Nanobody variants against a Brevundimonas Hpt domain-containing protein

Target, the Hpt domain-containing protein from Brevundimonas: MSADALEPLRLRFRQRAGEESRHLADALARGDISEIERLAHGLAGVAGLFGFADIGALALEIDGEFARGEALSLDKVRALIIALEGLSPYS

Starting nanobody (VHH), numbered sequentially along the chain: EVQLLESGGGLVQAGDSLRLSCAASGRSVDDLYMGWFRQAPGKEREFVAAILPNESITYYADSVKGRFTISRDNAKNTVYLQMNSLKPEDTAIYYCAARGVRGSSNVRLPDDYNYWGQGTQVTVSS

This is the structural model for those sequences.
């Protein structure tokens, strides 16, 4: 029941991953830190649940930095962008 | 509380260079988003450059890319704006600005900065 019930959600997440990657890259290029926080928070809530552990872990680390009032790690944001792009069925 | 003091402005000719300095006190510049803005007579304050704490990522207005460089010297708690190939349209009062890293922001928006210097005049004659 559990794994099959989640498969449509995993497929939708995969289908949207390229868009999420582009949104993160655009926000980083603009210096829109608020948008990076919003995107990371959303990803932190769902990606690990759907079995995308690397994306979930990166998003949780970034979200945690914001929650603790710490400076944003650019290496983690770049890694998240790359991981989402690699997940996308469209390249 | 953060206090910012700009210096290095002046009158120069087109093609010249100037370096502006922004000395900060109260907090370390490596814990702050730091930016430079400028305001020409009759215009709104516009973004020039920003430098993020940690990793030193930088942002520039399109009008200054390739000519201006923002940098940070943590030992002197100072941020610099190196301005090369100056043009008459660069004439403005230049303001240093800062904000803490806590909370969400857009580094290009002046309303997202909490601390401001007094400004230093840069005048570029043709």
């Amino acid at each position: 029941m559990s794994a099959d019930a989640l498969e449509p959600l995993r497929l939708r997440f995969r289908q949207r991953a390229g868009e999420e990657s582009r949104h993160l890259a655009d926000a980083l290029a603009r210096g829109d830190i608020s948008e990076i926080e919003r995107l990371a928070h959303g990803l932190a809530g769902v990606a690990g649940l759907f079995g995308f552990a690397d994306i979930g872990a990166l998003a949780l680390e970034i979200d945690g930095e914001f929650a603790r009032g710490e400076a944003l790690s650019l290496d983690k944001v770049r890694a998240l962008i790359i991981a989402l792009e690699g997940l996308s069925p469209y390249s | 509380e953060v206090q910012l003091l700009e210096s290095g402005g002046g009158l120069v000719q087109a093609g010249d260079s100037l370096r502006l300095s922004c000395a900060a006190s109260g907090r370390s510049v490596d814990d702050l988003y730091m930016g430079w803005f400028r305001q020409a007579p009759g215009k709104e304050r516009e973004f020039v450059a920003a430098i993020l704490p940690n990793e030193s990522i930088t942002y520039y207005a399109d009008s200054v890319k390739g000519r201006f460089t923002i940098s940070r010297d943590n030992a002197k708690n100072t941020v610099y704006l190196q301005m090369n190939s100056l043009k008459p349209e660069d004439t403005a009062i230049y303001y240093c600005a800062a904000r803490g890293v806590r909370g969400s922001s857009n580094v290009r928006l002046p309303d997202d900065y909490n601390y401001w210097g007094q400004g230093t005049q840069v005048t570029v004659s043709s």

All structures and outcomes here are computed predictions, and none rests on a binding measurement.

1. The first variant is I57L+S104D+S105E. In the starting binder, I57 of CDR2 rests against target L74. In CDR3, S104 touches target S34 and hydrogen-bonds to E37, while S105 makes backbone hydrogen bonds with target I33 and S34. Following these edits, the binder is predicted to bind more weakly, and the starting design remains the current lead. The variant cannot be placed reliably on the target. Two new carboxylates near target E37 may be repelled, but no edit can be blamed individually.

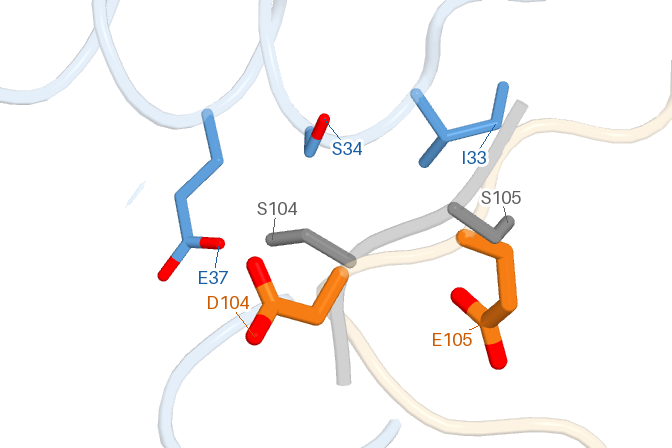
S104D and S105E near target I33, S34 and E37, with old side chains in gray, new ones in orange and target residues in blue. In every panel, a dashed line is a polar contact in that particular model; the text follows the consensus of the predictions, so the two can differ.

2. N54K replaces a CDR2 asparagine that touches A71 in a target loop. The variant's predicted affinity rises above that of the current lead, and K54 is carried forward. The lysine still touches A71, and binder E55 no longer sits close to the like-charged target D75. Relief of that repulsion, perhaps helped by the added positive charge, is a plausible cause.

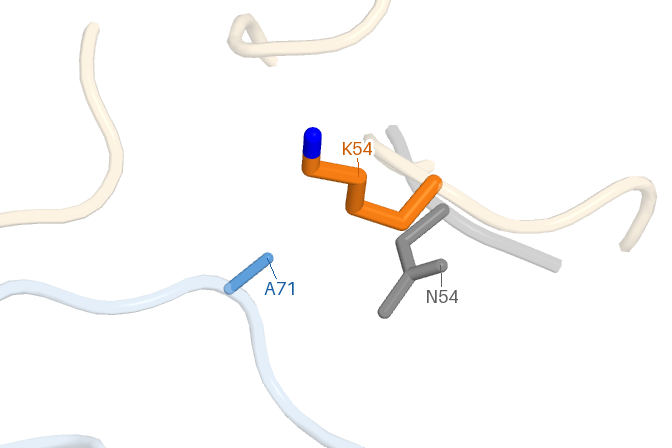
N54K beside target A71.

3. R108H changes a CDR3 arginine that hydrogen-bonds to the backbone of target R30, at the end of a helix. For this edit, the predicted binding verdict is strongly unfavorable, and R108 stays. No dependable bound arrangement emerges, so any explanation is tentative. Histidine is shorter and mostly uncharged, and may be a poor substitute where exposed carbonyls at a helix end favor a positive group.

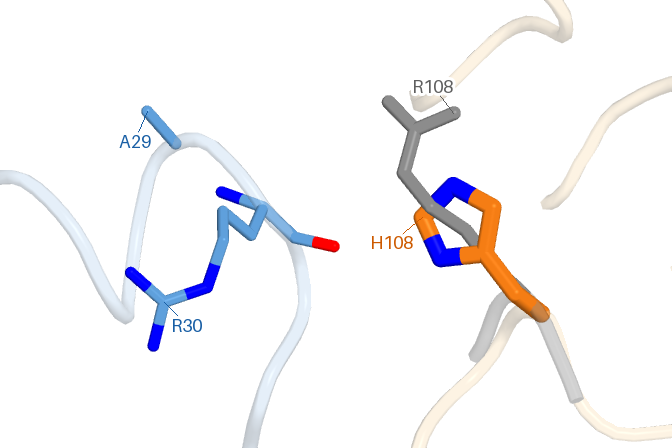
R108H near target A29 and R30.

4. I57M alters the CDR2 isoleucine that, in the current lead, lies against target L28 and L74. Following I57M, the binder is predicted to bind much more strongly, and the variant becomes the current lead. Methionine touches the same leucines, so the gain is not explained by new partners. Its longer, unbranched and flexible side chain may simply fit this hydrophobic patch more closely.

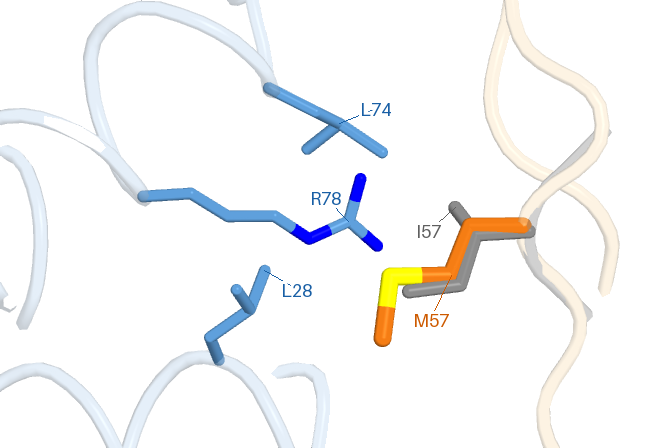
I57M with target L28, L74 and R78.

5. L52S replaces another CDR2 residue in contact with target L74. The variant's predicted affinity sinks far below that of the current lead, so L52 is retained. Serine only grazes L74. Binder P53 and K54 lose target A71, and binder N106 loses target D32. Binder E55 gains a hydrogen bond to the backbone of target D75 but again approaches its negative charge. A small polar residue probably leaves L74 poorly covered and lets the loop shift.

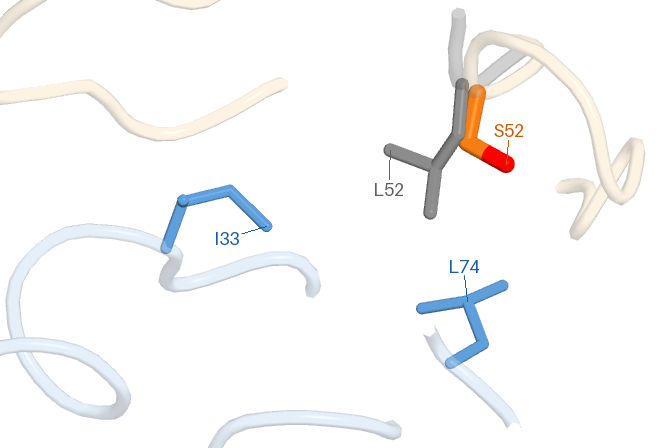
L52S with target I33 and L74.

6. S104G removes a CDR3 side chain that, in the current lead, only brushes target S34. The predicted binding verdict is neutral, and the edit is not adopted here. The glycine backbone hydrogen-bonds to target S34 and E37, while binder R102 loses a hydrogen bond to the backbone of target R68. These changes may offset one another, and the serine side chain appears dispensable.

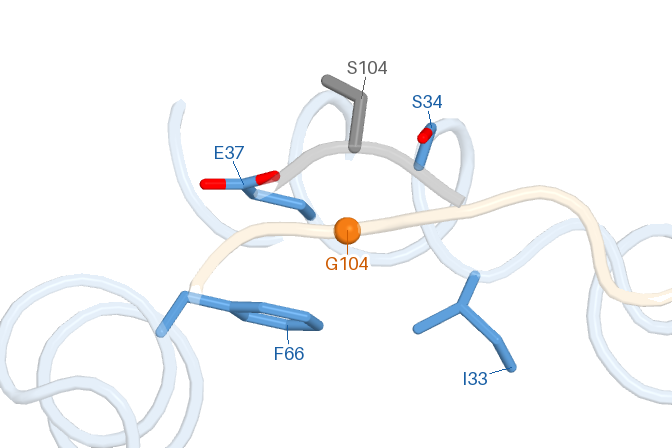
S104G near target I33, S34, E37 and F66.

7. L109K places a charge at a CDR3 position with no persistent target contact. Following L109K, the binder is predicted to bind about as strongly as before, and the current lead stands. The lysine also stays clear of the target. Binder P53 and K54 lose their contact with target A71 at no evident cost, which suggests that this contact contributes little.

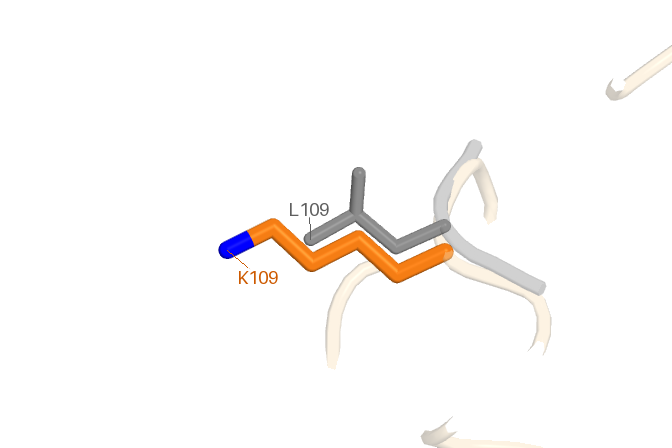
L109K, with no target residue close enough to be drawn.

8. S28T adds a methyl group to a CDR1 serine that lies away from the interface. The variant's predicted affinity stays level with that of the current lead, which keeps S28. Threonine makes no lasting target contact either, and so conservative a change at this distance probably has little to act on.

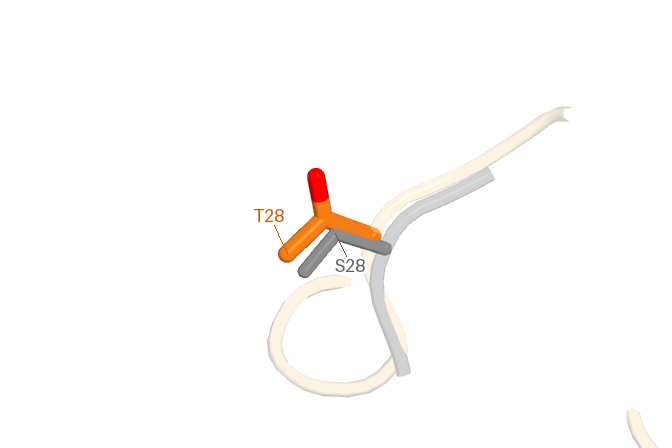
S28T, with no target residue within drawing range.

9. Y59L replaces a CDR2 tyrosine that hydrogen-bonds to the backbone of target L28 and lies across target A29, R30 and G31. Here the predicted binding verdict is strongly unfavorable, and Y59 is kept. Leucine reaches only R30. Binder K54 loses target A71 and binder R102 its bond to target R68, although binder S104 gains a hydrogen bond to target S34. Tyrosine probably suits this helix end because it combines a broad, flat ring with a hydroxyl, and leucine offers neither.

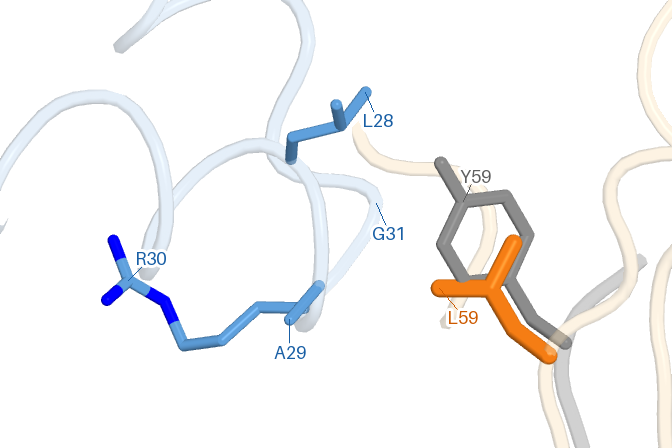
Y59L against target L28, A29, R30 and G31.

10. S104E puts an acidic side chain in place of the CDR3 serine that skims target S34. Following S104E, the binder is predicted to bind more weakly, and the edit is dropped. Glutamate likewise makes only glancing contact with S34, and binder V101 gains contact with target G69. The contacts do not explain the loss. Repulsion from nearby target E37 is possible, and would fit both the tolerance of glycine and the result of variant 1, which includes S104D.

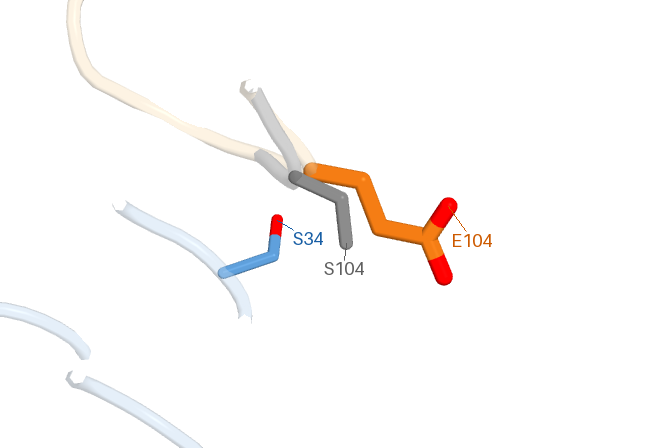
S104E beside target S34.

11. R108H is tried again, now in a binder that carries M57 and whose R108 still hydrogen-bonds to the backbone of target R30. The variant's predicted affinity falls far below that of the current lead, and arginine is again retained. This time a complex is modelled: histidine keeps the hydrogen bond and rests against R30, while binder S104 gains contact with target S34 and a hydrogen bond to E37. The contacts therefore fail to account for the drop. Arginine's charge or reach may matter more than the hydrogen bond alone.

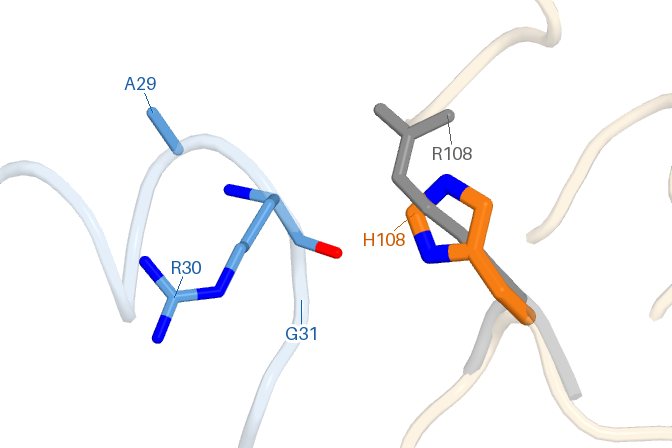
R108H with target A29, R30 and G31.

12. R108E reverses the charge of the same CDR3 residue, the partner of the target R30 backbone. The predicted binding verdict is strongly unfavorable, and the current lead is unchanged. Glutamate loses the hydrogen bond and hardly reaches R30. A carboxylate cannot donate a hydrogen bond to a backbone carbonyl. Together with the histidine results, this suggests that the site prefers a long, positive donor, even though the target residue is itself an arginine.

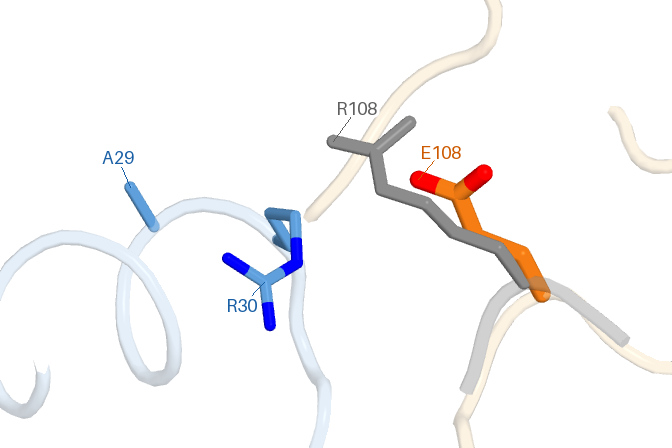
R108E near target A29 and R30.

13. P53Y exchanges a CDR2 proline touching target A71 for a large aromatic residue. Following P53Y, the binder is predicted to bind much more weakly, so P53 stays. The variant has no trustworthy placement on the target. Since variant 7 loses the A71 contact without harm, the likelier causes are crowding by the tyrosine ring or loss of the loop shape that proline imposes.

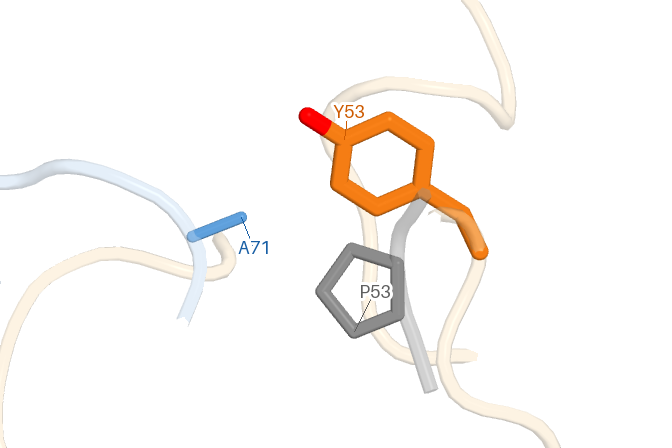
P53Y near target A71, with the variant laid onto the earlier design's pose.

14. S104G+S105G+L109K combines three CDR3 edits. Binder S104 lightly touches target S34, S105 makes backbone hydrogen bonds with target I33 and S34, and L109 has no stable contact. The variant's predicted affinity rises above that of the current lead, and all three edits are carried forward. G105 preserves the backbone bonds, G104 skims target I33, S34 and E37, and K109 remains off the target, while binder K54 loses target A71. Adjacent glycines may let the loop settle more easily against the helix. S104G and L109K are each neutral alone, but S105G is not tested alone, so the gain could come from it or from the combination.

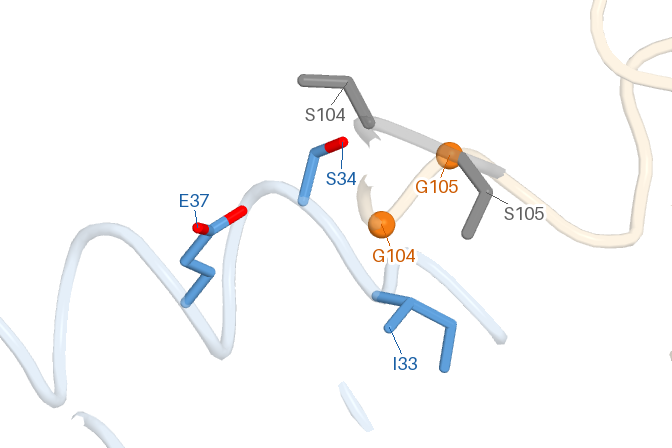
S104G and S105G near target I33, S34 and E37.

15. L52W+G105E+R108L edits both binding loops. Binder L52 contacts target L74, G105 bonds through its backbone to target I33 and S34, and R108 lies against target R30 and hydrogen-bonds to its backbone. For this set, the predicted binding verdict is strongly unfavorable, and none of the edits is kept. W52 reaches target L72 as well as L74, and binder V107 gains target I33. E105 keeps the backbone-to-backbone bonds but loses a further bond to S34, and L108 touches R30 without hydrogen bonding. Losing the arginine could be enough, given the earlier substitutions there, but the effects cannot be separated.

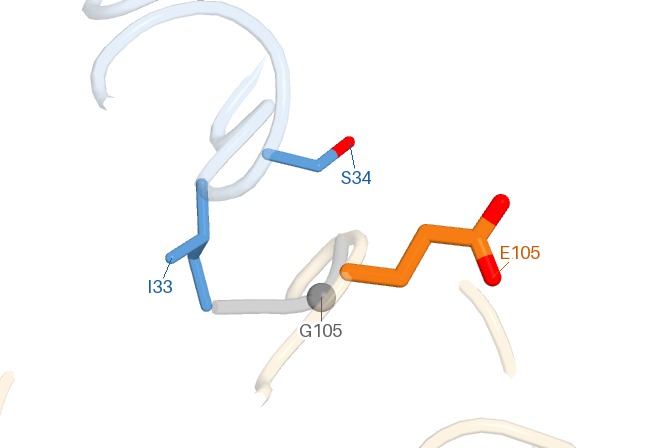
G105E beside target I33 and S34.

16. L52I swaps the CDR2 leucine against target L74 for its isomer. Following L52I, the binder is predicted to bind about as strongly as before, and the current lead keeps leucine. Isoleucine maintains the L74 contact, while binder R102 loses contact with target G69. Set beside L52S, this suggests that the position needs sufficient hydrophobic bulk and tolerates a change in branching.

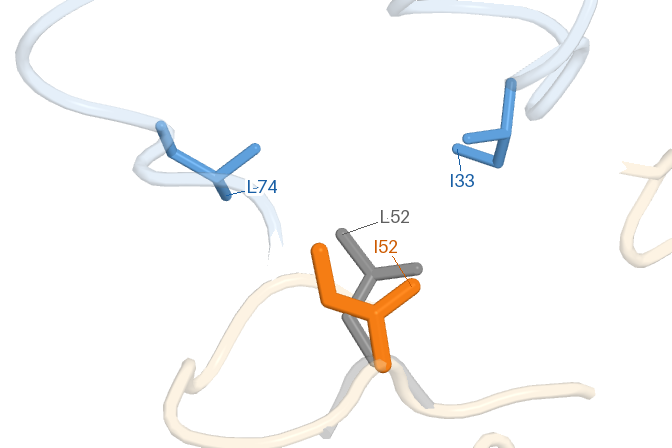
L52I with target I33 and L74.

17. L52V+Y59D+R102L changes binder L52, which meets target L74; Y59, which bonds to the backbone of target L28 and covers A29 through G31; and R102, which touches target G69. The variant's predicted affinity sinks far below that of the current lead, and it is discarded. Its position on the target is too uncertain for contacts to be assigned. Aspartate lacks tyrosine's ring and hydroxyl, so a loss would be consistent with Y59L, but the other edits may also contribute.

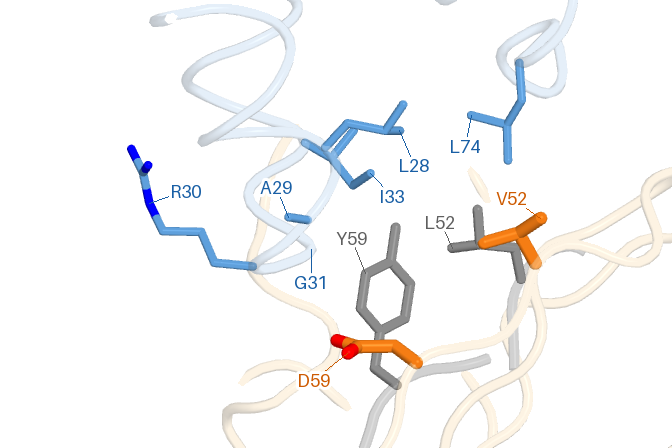
L52V and Y59D near target L28, A29, R30, G31, I33 and L74.

18. V107P replaces a CDR3 valine that touches target G31 and forms a backbone-to-backbone hydrogen bond with it. The predicted binding verdict is strongly unfavorable, and V107 remains. Proline still touches G31, but the hydrogen bond disappears and binder N106 loses contact with target D32. Proline has no backbone NH to donate and restricts the chain's shape, which probably disrupts the pairing of CDR3 with this target loop.

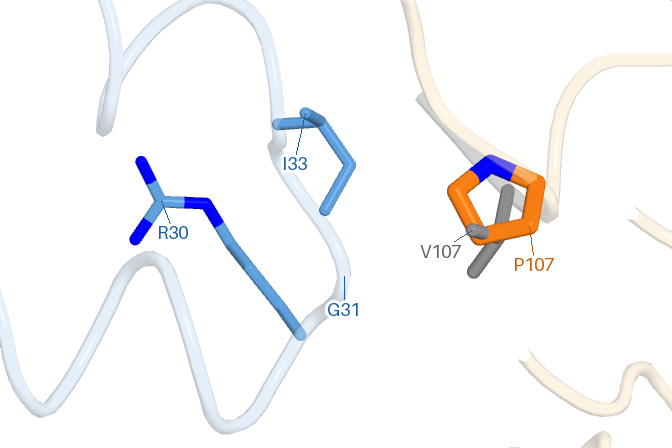
V107P with target R30, G31 and I33.

19. R102T+G104D+N106R alters three CDR3 residues. Binder R102 touches target G69, G104 grazes target I33, S34 and E37, and N106 rests against target D32. Following these edits, the binder is predicted to bind much more weakly, and the current lead is retained. No convincing complex is obtained, so there is no evidence that R106 pairs with D32. An acid at position 104 again accompanies a loss, although this variant does not isolate its effect.

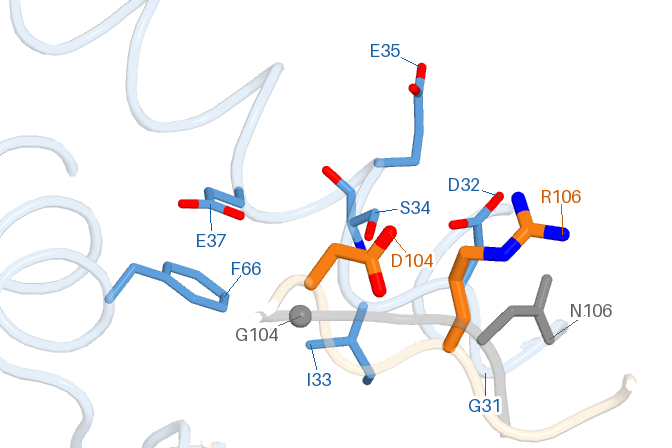
G104D and N106R near target G31, D32, I33, S34 and E37, with the variant laid onto the earlier design's pose.

The best design overall is variant 14, which carries N54K+I57M+S104G+S105G+L109K. It is predicted to bind much more strongly than the starting nanobody, and its interface is modelled with confidence.

Final sequence: EVQLLESGGGLVQAGDSLRLSCAASGRSVDDLYMGWFRQAPGKEREFVAAILPKESMTYYADSVKGRFTISRDNAKNTVYLQMNSLKPEDTAIYYCAARGVRGGGNVRKPDDYNYWGQGTQVTVSS

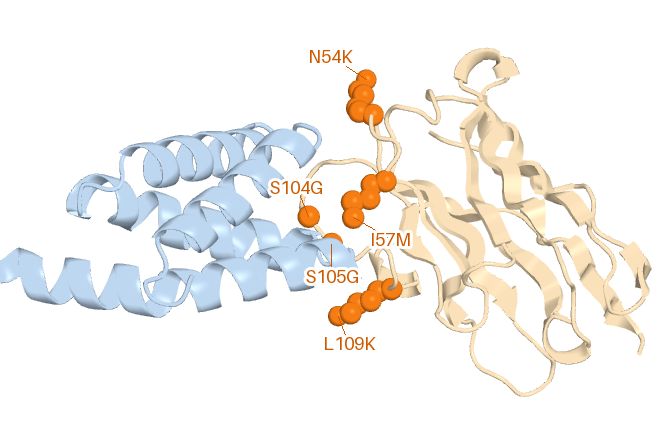
The whole final complex, with the target in pale blue, the binder in pale orange and the side chains that differ from the start as orange spheres.

Against this target, the predictions favor hydrophobic cover for target L28 and L74, supplied by methionine at binder position 57 and leucine or isoleucine at 52. Binder E55 also touches L74 and bonds to its backbone, and lysine at 54 is preferred to asparagine, possibly because it eases repulsion near target D75. At the helix end spanning target L28 to R30, the favored partners are tyrosine at binder position 59 and arginine at 108, both hydrogen-bonding to the target backbone.

Along target G31 to S34, the predictions favor backbone pairing through binder positions 105 and 107, with glycines at 104 and 105 in the best combination and valine at 107. Binder Y33 against target I33, N106 against target D32, and V101 and R102 along target G69 to A71 complete the interface, though none is tested alone. The changes to avoid are a small polar residue at binder position 52, a bulky replacement for P53, loss of Y59 or R108, proline at 107, and an acidic side chain at 104, close to target E37.